# Designing an antibody Fv against an SCP2 domain protein

The target is an SCP2 sterol-binding domain-containing protein from Bacillales, and the sequence used here may be one domain of it. Its binding site combines a largely hydrophobic helical surface with a neighbouring strand and loops.

Target sequence: MSVREEFQNLIEKVKANPEHIDGMECVYQFDVSGEDEGTYVIELSEGNITYNEGEVDNPSCTIQLSSKNLIKLMHGNLNATTAFMMGKLKVKGNLSLAMKLEATLKKYQ

Starting antibody Fv: VH: EVQLVESGAEVKKPGSSVKVSCKASGDNASVYIFSWVRQAPGQGLEWMGGILPFNGETNYAQKFQGRVTITADESTSTAYMELSSLRSEDTAVYYCARVTFLDNKDLDKPNIKEVWGQGTTVTVSS VL: QSALTQPASVSGSLGQSVTISCTGSSSDIIDSILISWYQQHPGKAPNLMIYDTYRSSGVSNRFSGSKSGNTASLTISGLQAEDEADYYCSSVLGGPKWVFGGGTKLTVL

In silico complex, binder last:
């Protein structure tokens, strides 16, 4: 399944059950390397999820990782803290939001 | 700034358990890891395990698997380590350490703050 | 059986430089993780000096960390008497998981 298809699946899950993003006001930019290389943006605001491709000004955090690790993260199979400590995941901006992302994504599994 | 205060020294008999607390004060951190590291007299540092309190995830060193339990109470910013079936070889100073994740300005320069407690001496004697 | 090997001791004279090595049991360990360096004086808790190649806040610029291949190194320049201590390298595998080297006793002559 491609990175775009994985994001579309996430969007559908969040729209069907937005309670797990209640209170989240943030913009995640994903700089993805490898297969499906590109820049992907998710905005969480007022219980809504918005998806765009391409860079955004002033994201809450930018997460840099491979497509394989992004897919693992989205499926709840990547420990974000471990990946960061191993250098497999790099973050600019709010590191706490990057670390909490794993927990949020696991709630949609 | 941030301080970690551990519970006081303990003297225990073989076969019993000990529970050491580690309370963080001086900040409003929302995402952090507590870890426990011990040091027997004249020996090096030995990691025992850790906990990520916001999701409760724990990891334990293989040597201690089955004897150690680490818990956390986010409302009090306190972590606990309980070691059971104590033996004389468990005589050591037990340190807690907390790693806090802070905002980064740069992808290449991680912003992590790490603080250690003063250590808790546990003596196991028969 | 630490995955990280350090010399048991090193020595240097006041004002000189010393380097303490930390070698992984496998080359993938050093290249794939963040290596930290700790200083410990007798009777005190360890103090974080270097994480990856960056100095911890408040640490003198006499302390520097580097890594190349399967070896991470701590260099202390301009040795002072207060530098006499035990030094540990460590690696973080699996999030909160730490692996410590056996430690190196630095003697300042």

All structures and binding outcomes here are computed estimates, not measurements. Numbering runs sequentially along each chain and follows no antibody scheme. Binder residues are marked heavy or light, and all others belong to the target.

At the start, heavy Phe101 in CDR-H3 rests against Thr81, Phe84, Met85 and Leu95. Further along that loop, heavy Asn104 hydrogen-bonds to the backbone of Val91 and Gly93, while heavy Leu107 lies over Lys90, Val91 and Lys92. The light chain meets Thr82 and Met85.

Each round makes two replacements in the template, meaning the best design so far, and is judged against it. The starting Fv is the first template.

## Round 1

What happens to predicted affinity with isoleucine in place of heavy Val31 and tyrosine in place of heavy Phe101?

It falls sharply. In the template, heavy Val31 in CDR-H1 sits against Ser96 and Met99, and heavy Phe101 occupies the hydrophobic patch around Phe84. The variant cannot be placed reliably, so its contacts are unknown. An extra carbon may crowd the first site, or burying a hydroxyl may be costly at the second.

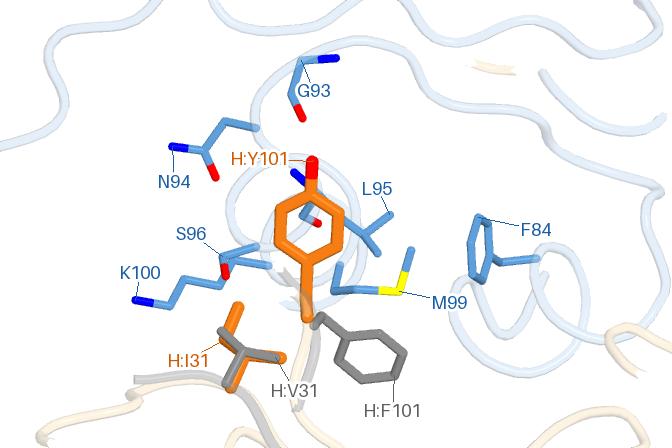
Heavy Ile31 and Tyr101 are laid onto the template's pose near Phe84, Leu95 and Met99, with old side chains gray, new ones orange and target residues blue. Dashes in these pictures mark polar contacts in a single prediction; some don't hold up in repeat predictions, and the text doesn't count them.

## Round 2

Are threonine in place of heavy Ile33 and tyrosine in place of light Gly94 likely to hurt the interaction?

No, predicted binding stays about the same. Heavy Ile33 in CDR-H1 only grazes Thr81, and threonine finds no lasting partner. In CDR-L3, tyrosine rests on Thr81, whereas glycine only brushes Thr82. A small loss and a small gain may cancel, and neither replacement is kept.

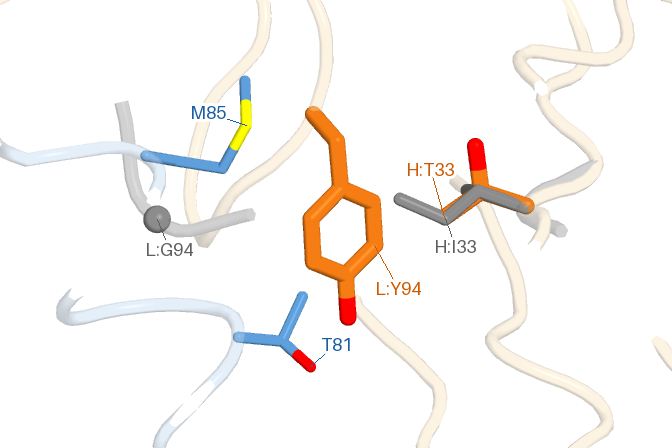
Heavy Thr33 and light Tyr94 appear near Thr81 and Met85, with the template laid onto the variant's pose.

## Round 3

Suppose serine stands in place of heavy Val31 and isoleucine in place of heavy Asp106. Is the binder expected to be poorer?

Yes, much poorer. Serine has little of the nonpolar surface that valine offers Met99. Heavy Asp106 in CDR-H3 only skims Val91 and Lys92, so isoleucine may put a greasy group where water suits better. No dependable complex emerges to test either idea.

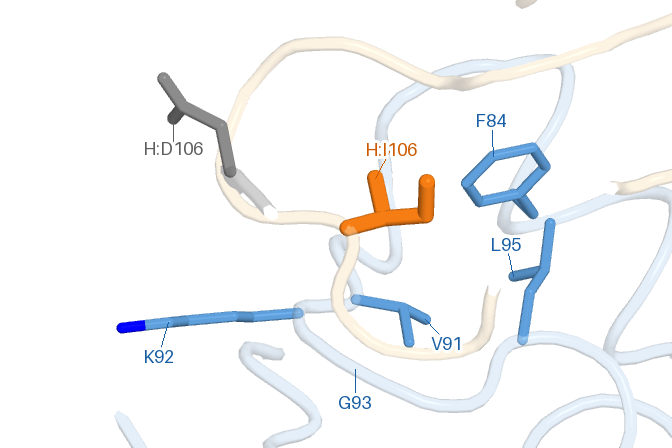
Heavy Ile106 is laid onto the template's pose near Val91, Lys92 and Gly93.

## Round 4

Should you prioritize threonine in place of light Gly94 and histidine in place of light Gly95?

No, predicted binding falls. Both CDR-L3 glycines lie by Thr82, and light Gly95 hydrogen-bonds to it through the backbone. The variant's position is uncertain. Glycine permits tight turns and close approaches, which side chains on both residues may obstruct.

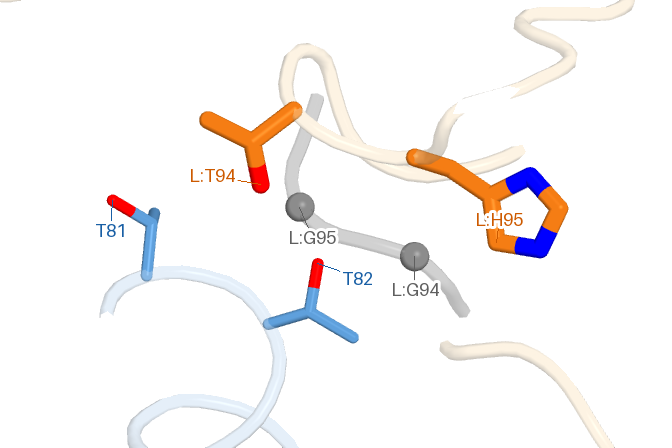
Light Thr94 and His95 are shown with Thr81 and Thr82.

## Round 5

Gain, loss or no change from valine in place of heavy Pro110 and tryptophan in place of heavy Ile112?

A large predicted loss. Both CDR-H3 residues face Phe84, the proline closely and the isoleucine only marginally. Removing the proline ring could loosen the loop, and tryptophan could crowd it, but there is no trustworthy pose to distinguish these effects.

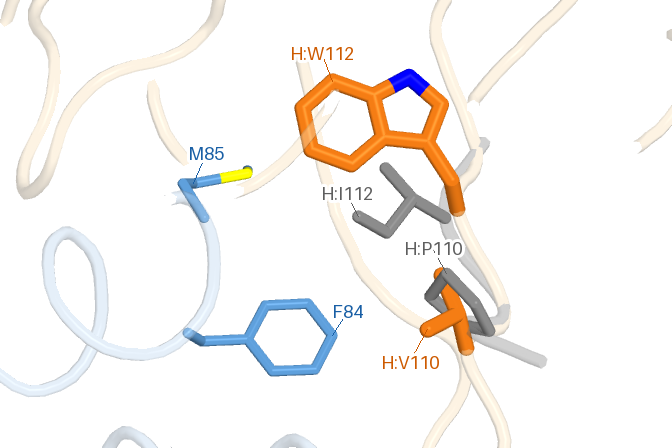
Heavy Val110 and Trp112 are laid onto the template's pose beside Phe84 and Met85.

## Round 6

Tighter or looser binding with phenylalanine in place of heavy Asp106 and tryptophan in place of heavy Ile112?

Far looser, by prediction. The original residues sit at the fringe of the interface, the aspartate by Val91 and Lys92 and the isoleucine by Phe84. With aromatic rings there, the model settles on no clear arrangement. These positions may matter more for the shape of CDR-H3 than for direct contact.

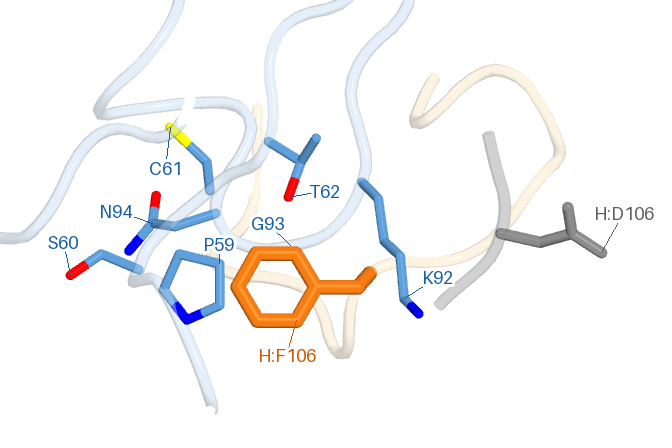
Heavy Phe106 is laid onto the template's pose near Thr62, Lys92 and Gly93.

## Round 7

What happens to modelled affinity with tryptophan in place of heavy Asp106 and valine in place of heavy Pro110?

It drops steeply. The variant gives up the proline that meets Phe84 and the charge near Lys92, and its own contacts cannot be assigned. Every hydrophobic replacement of heavy Asp106 so far accompanies a large loss. That suggests a preference for a polar residue, although each comes with another change.

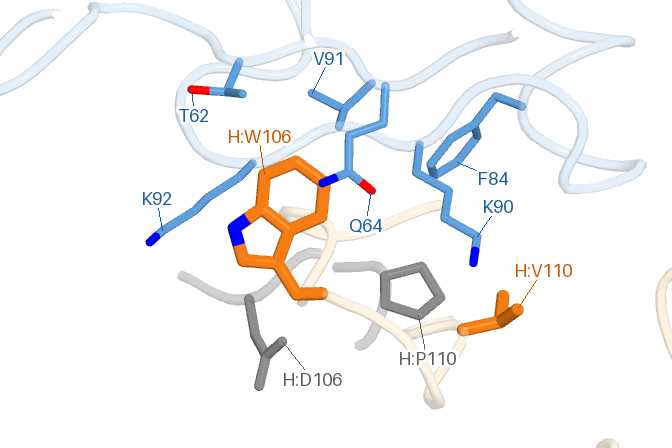
Heavy Trp106 and Val110 are shown with Phe84, Lys90, Val91 and Lys92.

## Round 8

Is the interaction likely to suffer with aspartate in place of heavy Ser30 and leucine in place of light Ile33?

No, it is predicted to hold about steady. In CDR-H1, aspartate turns a faint contact with Ser96 into a hydrogen bond. In CDR-L1, leucine loses isoleucine's slight touch on Met86. A bond at the rim may add little because water competes for the same groups. The template is unchanged.

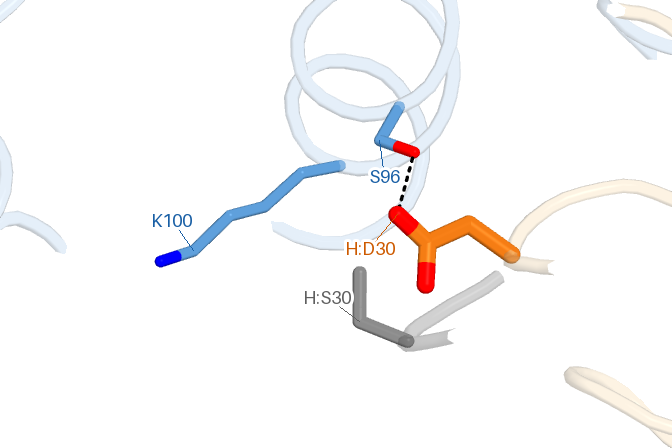
Heavy Asp30 is shown with Ser96 and Lys100.

## Round 9

Suppose the binder has lysine in place of heavy Val31 and tyrosine in place of heavy Asn104. Does it become a poorer binder?

Yes, it is predicted to be far poorer. Lysine brings a charge to the spot where valine meets Met99, and tyrosine removes the compact amide that bonds to the backbone of Val91. Either could be responsible, since the variant has no convincing placement to inspect.

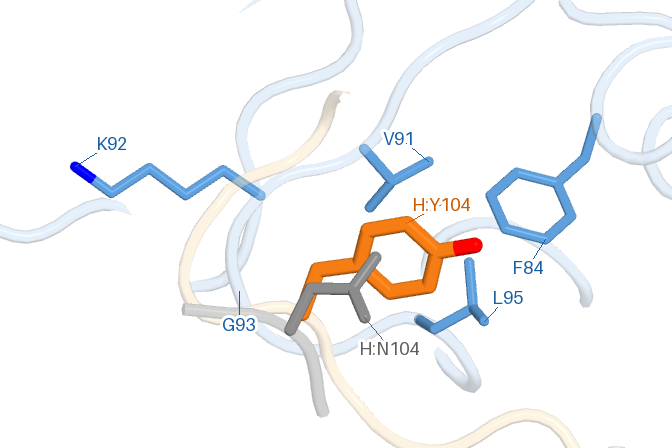
Heavy Tyr104 is laid onto the template's pose near Val91, Lys92 and Gly93.

## Round 10

Does a design with tyrosine in place of heavy Phe101 and tryptophan in place of heavy Asp103 deserve priority?

No, computed binding falls a long way. Heavy Asp103 in CDR-H3 lies against Gly93 and Asn94, where an indole may not fit. Tyrosine again adds a hydroxyl to the ring facing the hydrophobic patch. The modelled complex is too uncertain to show which matters.

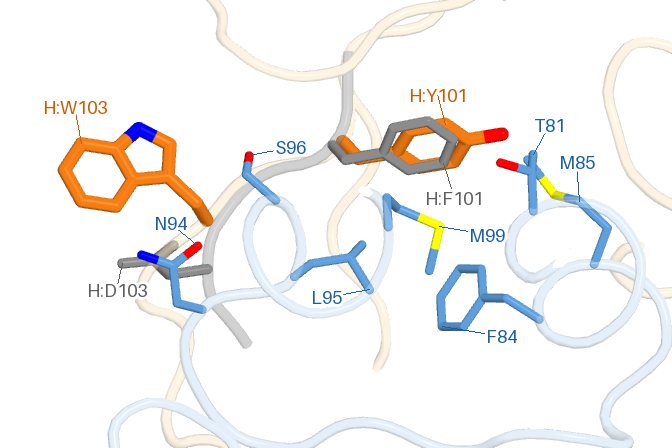
Heavy Tyr101 and Trp103 are laid onto the template's pose near Phe84, Met85, Asn94 and Leu95.

## Round 11

Gain, loss or no change from histidine in place of heavy Phe101 and tyrosine in place of light Gly95?

A predicted loss, with the binder in a different pose. Histidine still meets Phe84 and Met85 and adds a hydrogen bond to the Phe84 backbone, but it lacks phenylalanine's contacts with Thr81 and Leu95. Light Tyr95 only brushes Asn79 and Thr82, without glycine's backbone bond. The new polar contact apparently does not repay what is lost.

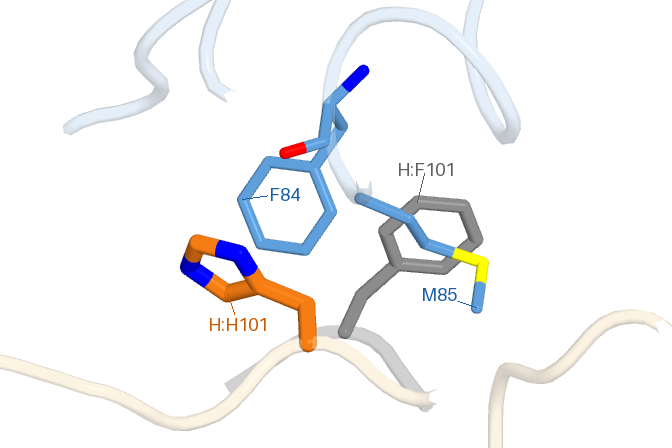
Heavy His101 appears with Phe84 and Met85, with the template laid onto the variant's pose.

## Round 12

Tighter or looser binding with phenylalanine in place of heavy Leu107 and aspartate in place of light Gly94?

Tighter, by prediction, and this variant becomes the template. Heavy Phe107 keeps leucine's contacts with Lys90, Val91 and Lys92 and extends to Thr62 and Gln64. A broad, flat ring plausibly covers this strand surface better. Light Asp94 also rests against Met86, where glycine offers only a slight touch on Thr82, so the credit cannot go to either alone.

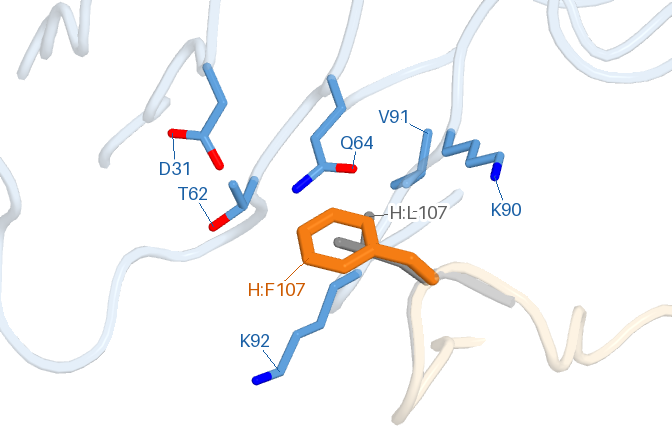
Heavy Phe107 is shown with Thr62, Gln64, Lys90, Val91 and Lys92.

## Round 13

What happens to expected affinity with glutamine in place of heavy Glu57 and tryptophan in place of heavy Asp103?

It falls heavily. In CDR-H2, glutamine removes a negative charge close to Glu102 but loses the hydrogen bond to Asn79. Tryptophan only skims Lys92 and Gly93, whereas aspartate sits against Gly93 and Asn94.

The pose shifts, and although light Ile33 gains contact with Thr82, light Asp94 leaves Met86 and heavy Asn104 loses its bonds to Val91 and Gly93. As in round 10, bulk at heavy position 103 may push the loop off the strand.

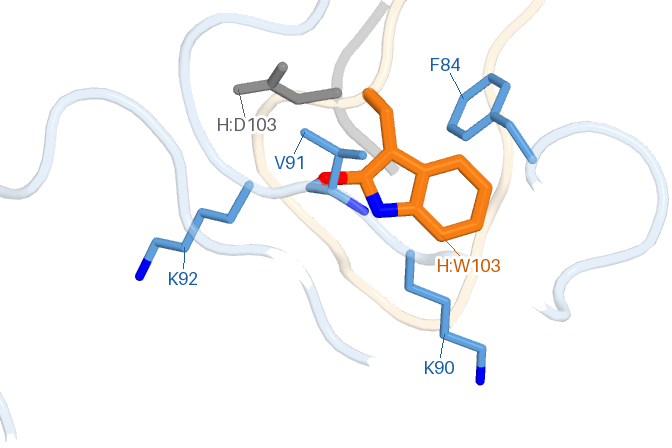
Heavy Trp103 appears with Phe84, Lys90, Val91 and Lys92, with the template laid onto the variant's pose.

## Round 14

Are arginine in place of light Ser32 and valine in place of light Pro96 likely to hurt the interaction?

Yes, predicted binding weakens. Arginine in CDR-L1 hardly engages Met86, just like serine. Light Pro96 in CDR-L3 sits against Thr82, which valine only grazes. Light Gly95 gains a backbone bond to Thr82, but light Asp94 loses Met86. Proline may help hold this turn in a shape that fits.

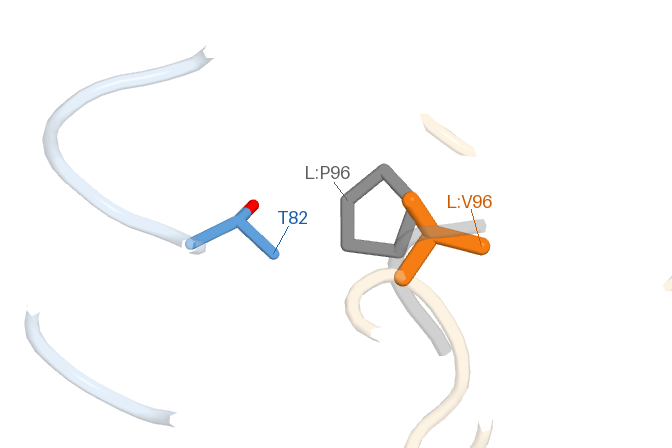
Light Val96 is shown with Thr82.

## Round 15

Suppose serine stands in place of heavy Asp103 and glutamine in place of heavy Pro110. Is the binder expected to be poorer?

No, a far better one is predicted, and it becomes the template. Serine hydrogen-bonds to the backbone of Gly93, where aspartate simply rests. Glutamine keeps proline's contact with Phe84, reaches Gly87 and bonds to the backbone of Phe84 and Leu89. Both neutral side chains seem well sized for the target's exposed backbone, though their contributions are not separated.

Elsewhere, heavy Asn104 settles against Val91 and moves its backbone-to-backbone bond there from Gly93, while heavy Phe54 gains Ser96. The gain comes despite heavy Glu57 losing its bond to Asn79 and light Asp94 leaving Met86.

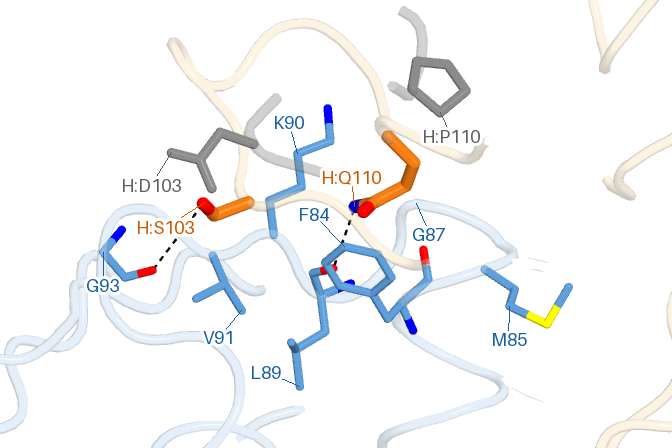
Heavy Ser103 and Gln110 appear with Phe84, Gly87, Leu89 and Gly93, with the earlier binder laid onto the variant's pose.

## Round 16

Should you prioritize aspartate in place of heavy Ser30 and serine in place of heavy Asn104?

No, predicted binding falls sharply. Aspartate trades the hydrogen bond that heavy Ser30 now makes to Ser96 for a salt bridge with Lys100. Heavy Ser104 makes a backbone bond to Gly93 but gives up asparagine's bonds to Val91 and its fit against Lys90 and Val91. Heavy Val31, Phe54 and Phe101 also lose contact with the target's Leu95, Ser96 and Met99, respectively.

Heavy Asp30 is tolerated in round 8, so losing the asparagine is the likelier cause, though that comparison involves a different template.

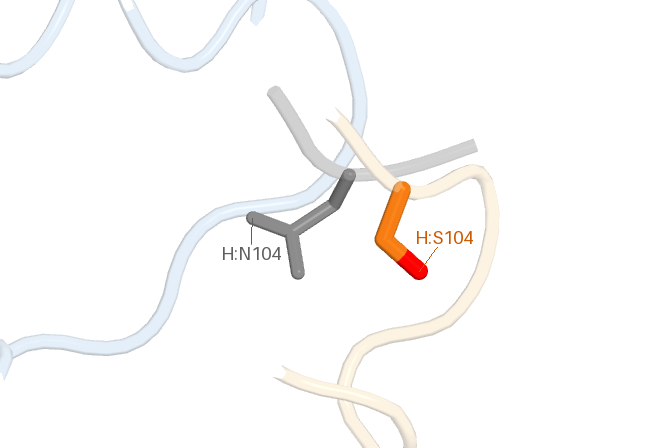
Heavy Ser104 is shown with the template laid onto the variant's pose and no target residue close enough to draw.

## Round 17

Gain, loss or no change from isoleucine in place of heavy Ser103 and asparagine in place of light Asp94?

A large predicted loss. In the template, heavy Ser103 bonds to the Gly93 backbone, and light Asp94 both touches and hydrogen-bonds to Thr82. The variant yields no reliable structure. Asparagine can still form hydrogen bonds, whereas isoleucine's larger side chain cannot, so suspicion leans toward isoleucine.

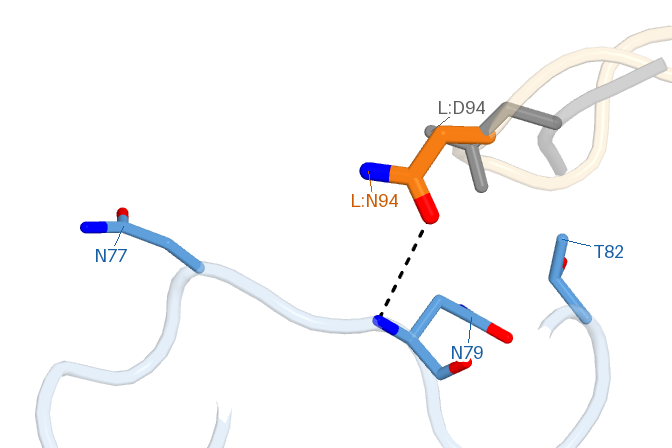
Light Asn94 is shown with Asn77, Asn79 and Thr82.

## The resulting design

The best design overall comes from round 15 and is predicted to bind far better than the start. It carries phenylalanine in place of heavy Leu107, aspartate in place of light Gly94, serine in place of heavy Asp103 and glutamine in place of heavy Pro110.

Final sequence: VH: EVQLVESGAEVKKPGSSVKVSCKASGDNASVYIFSWVRQAPGQGLEWMGGILPFNGETNYAQKFQGRVTITADESTSTAYMELSSLRSEDTAVYYCARVTFLSNKDFDKQNIKEVWGQGTTVTVSS VL: QSALTQPASVSGSLGQSVTISCTGSSSDIIDSILISWYQQHPGKAPNLMIYDTYRSSGVSNRFSGSKSGNTASLTISGLQAEDEADYYCSSVLDGPKWVFGGGTKLTVL

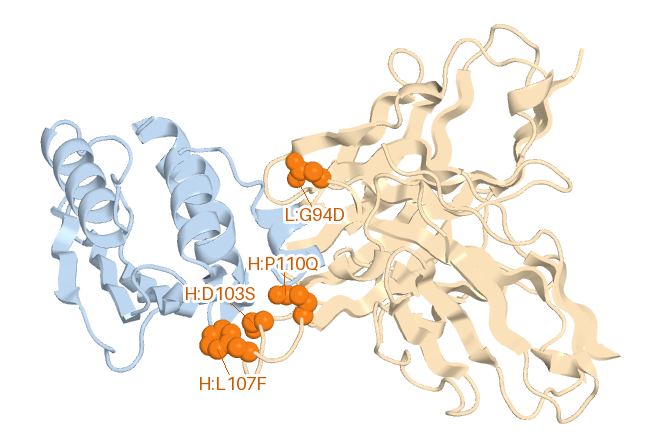
The whole final complex shows the target in pale blue and the binder in pale orange, with side chains that differ from the start as orange spheres.

## What this target wants from a binder

The predictions favor a CDR-H3 that combines aromatic packing with hydrogen bonds to the target's backbone. Phenylalanine suits heavy position 101, against Thr81, Phe84, Met85 and Met99, and heavy position 107, across the strands. Neutral polar side chains suit the exposed backbone: heavy Ser103 for Gly93, heavy Asn104 for Val91, and heavy Gln110 for Phe84 and Leu89.

Around this core, the favored design keeps compact heavy Val31 and aromatic heavy Phe54 on the helix bearing Met99. Light Asp94, Gly95 and Pro96 form a close-fitting turn by the target's Thr81 and Thr82, while nonpolar light Val92 and light Trp98 meet Met85.

The predictions argue against bulk at heavy positions 103 and 112, hydrophobic residues at heavy position 106, and more polar rings at heavy position 101. They also discourage replacing heavy Val31, heavy Asn104, light Gly95 or light Pro96. Because every replacement is tested in a pair, each of these preferences remains an inference.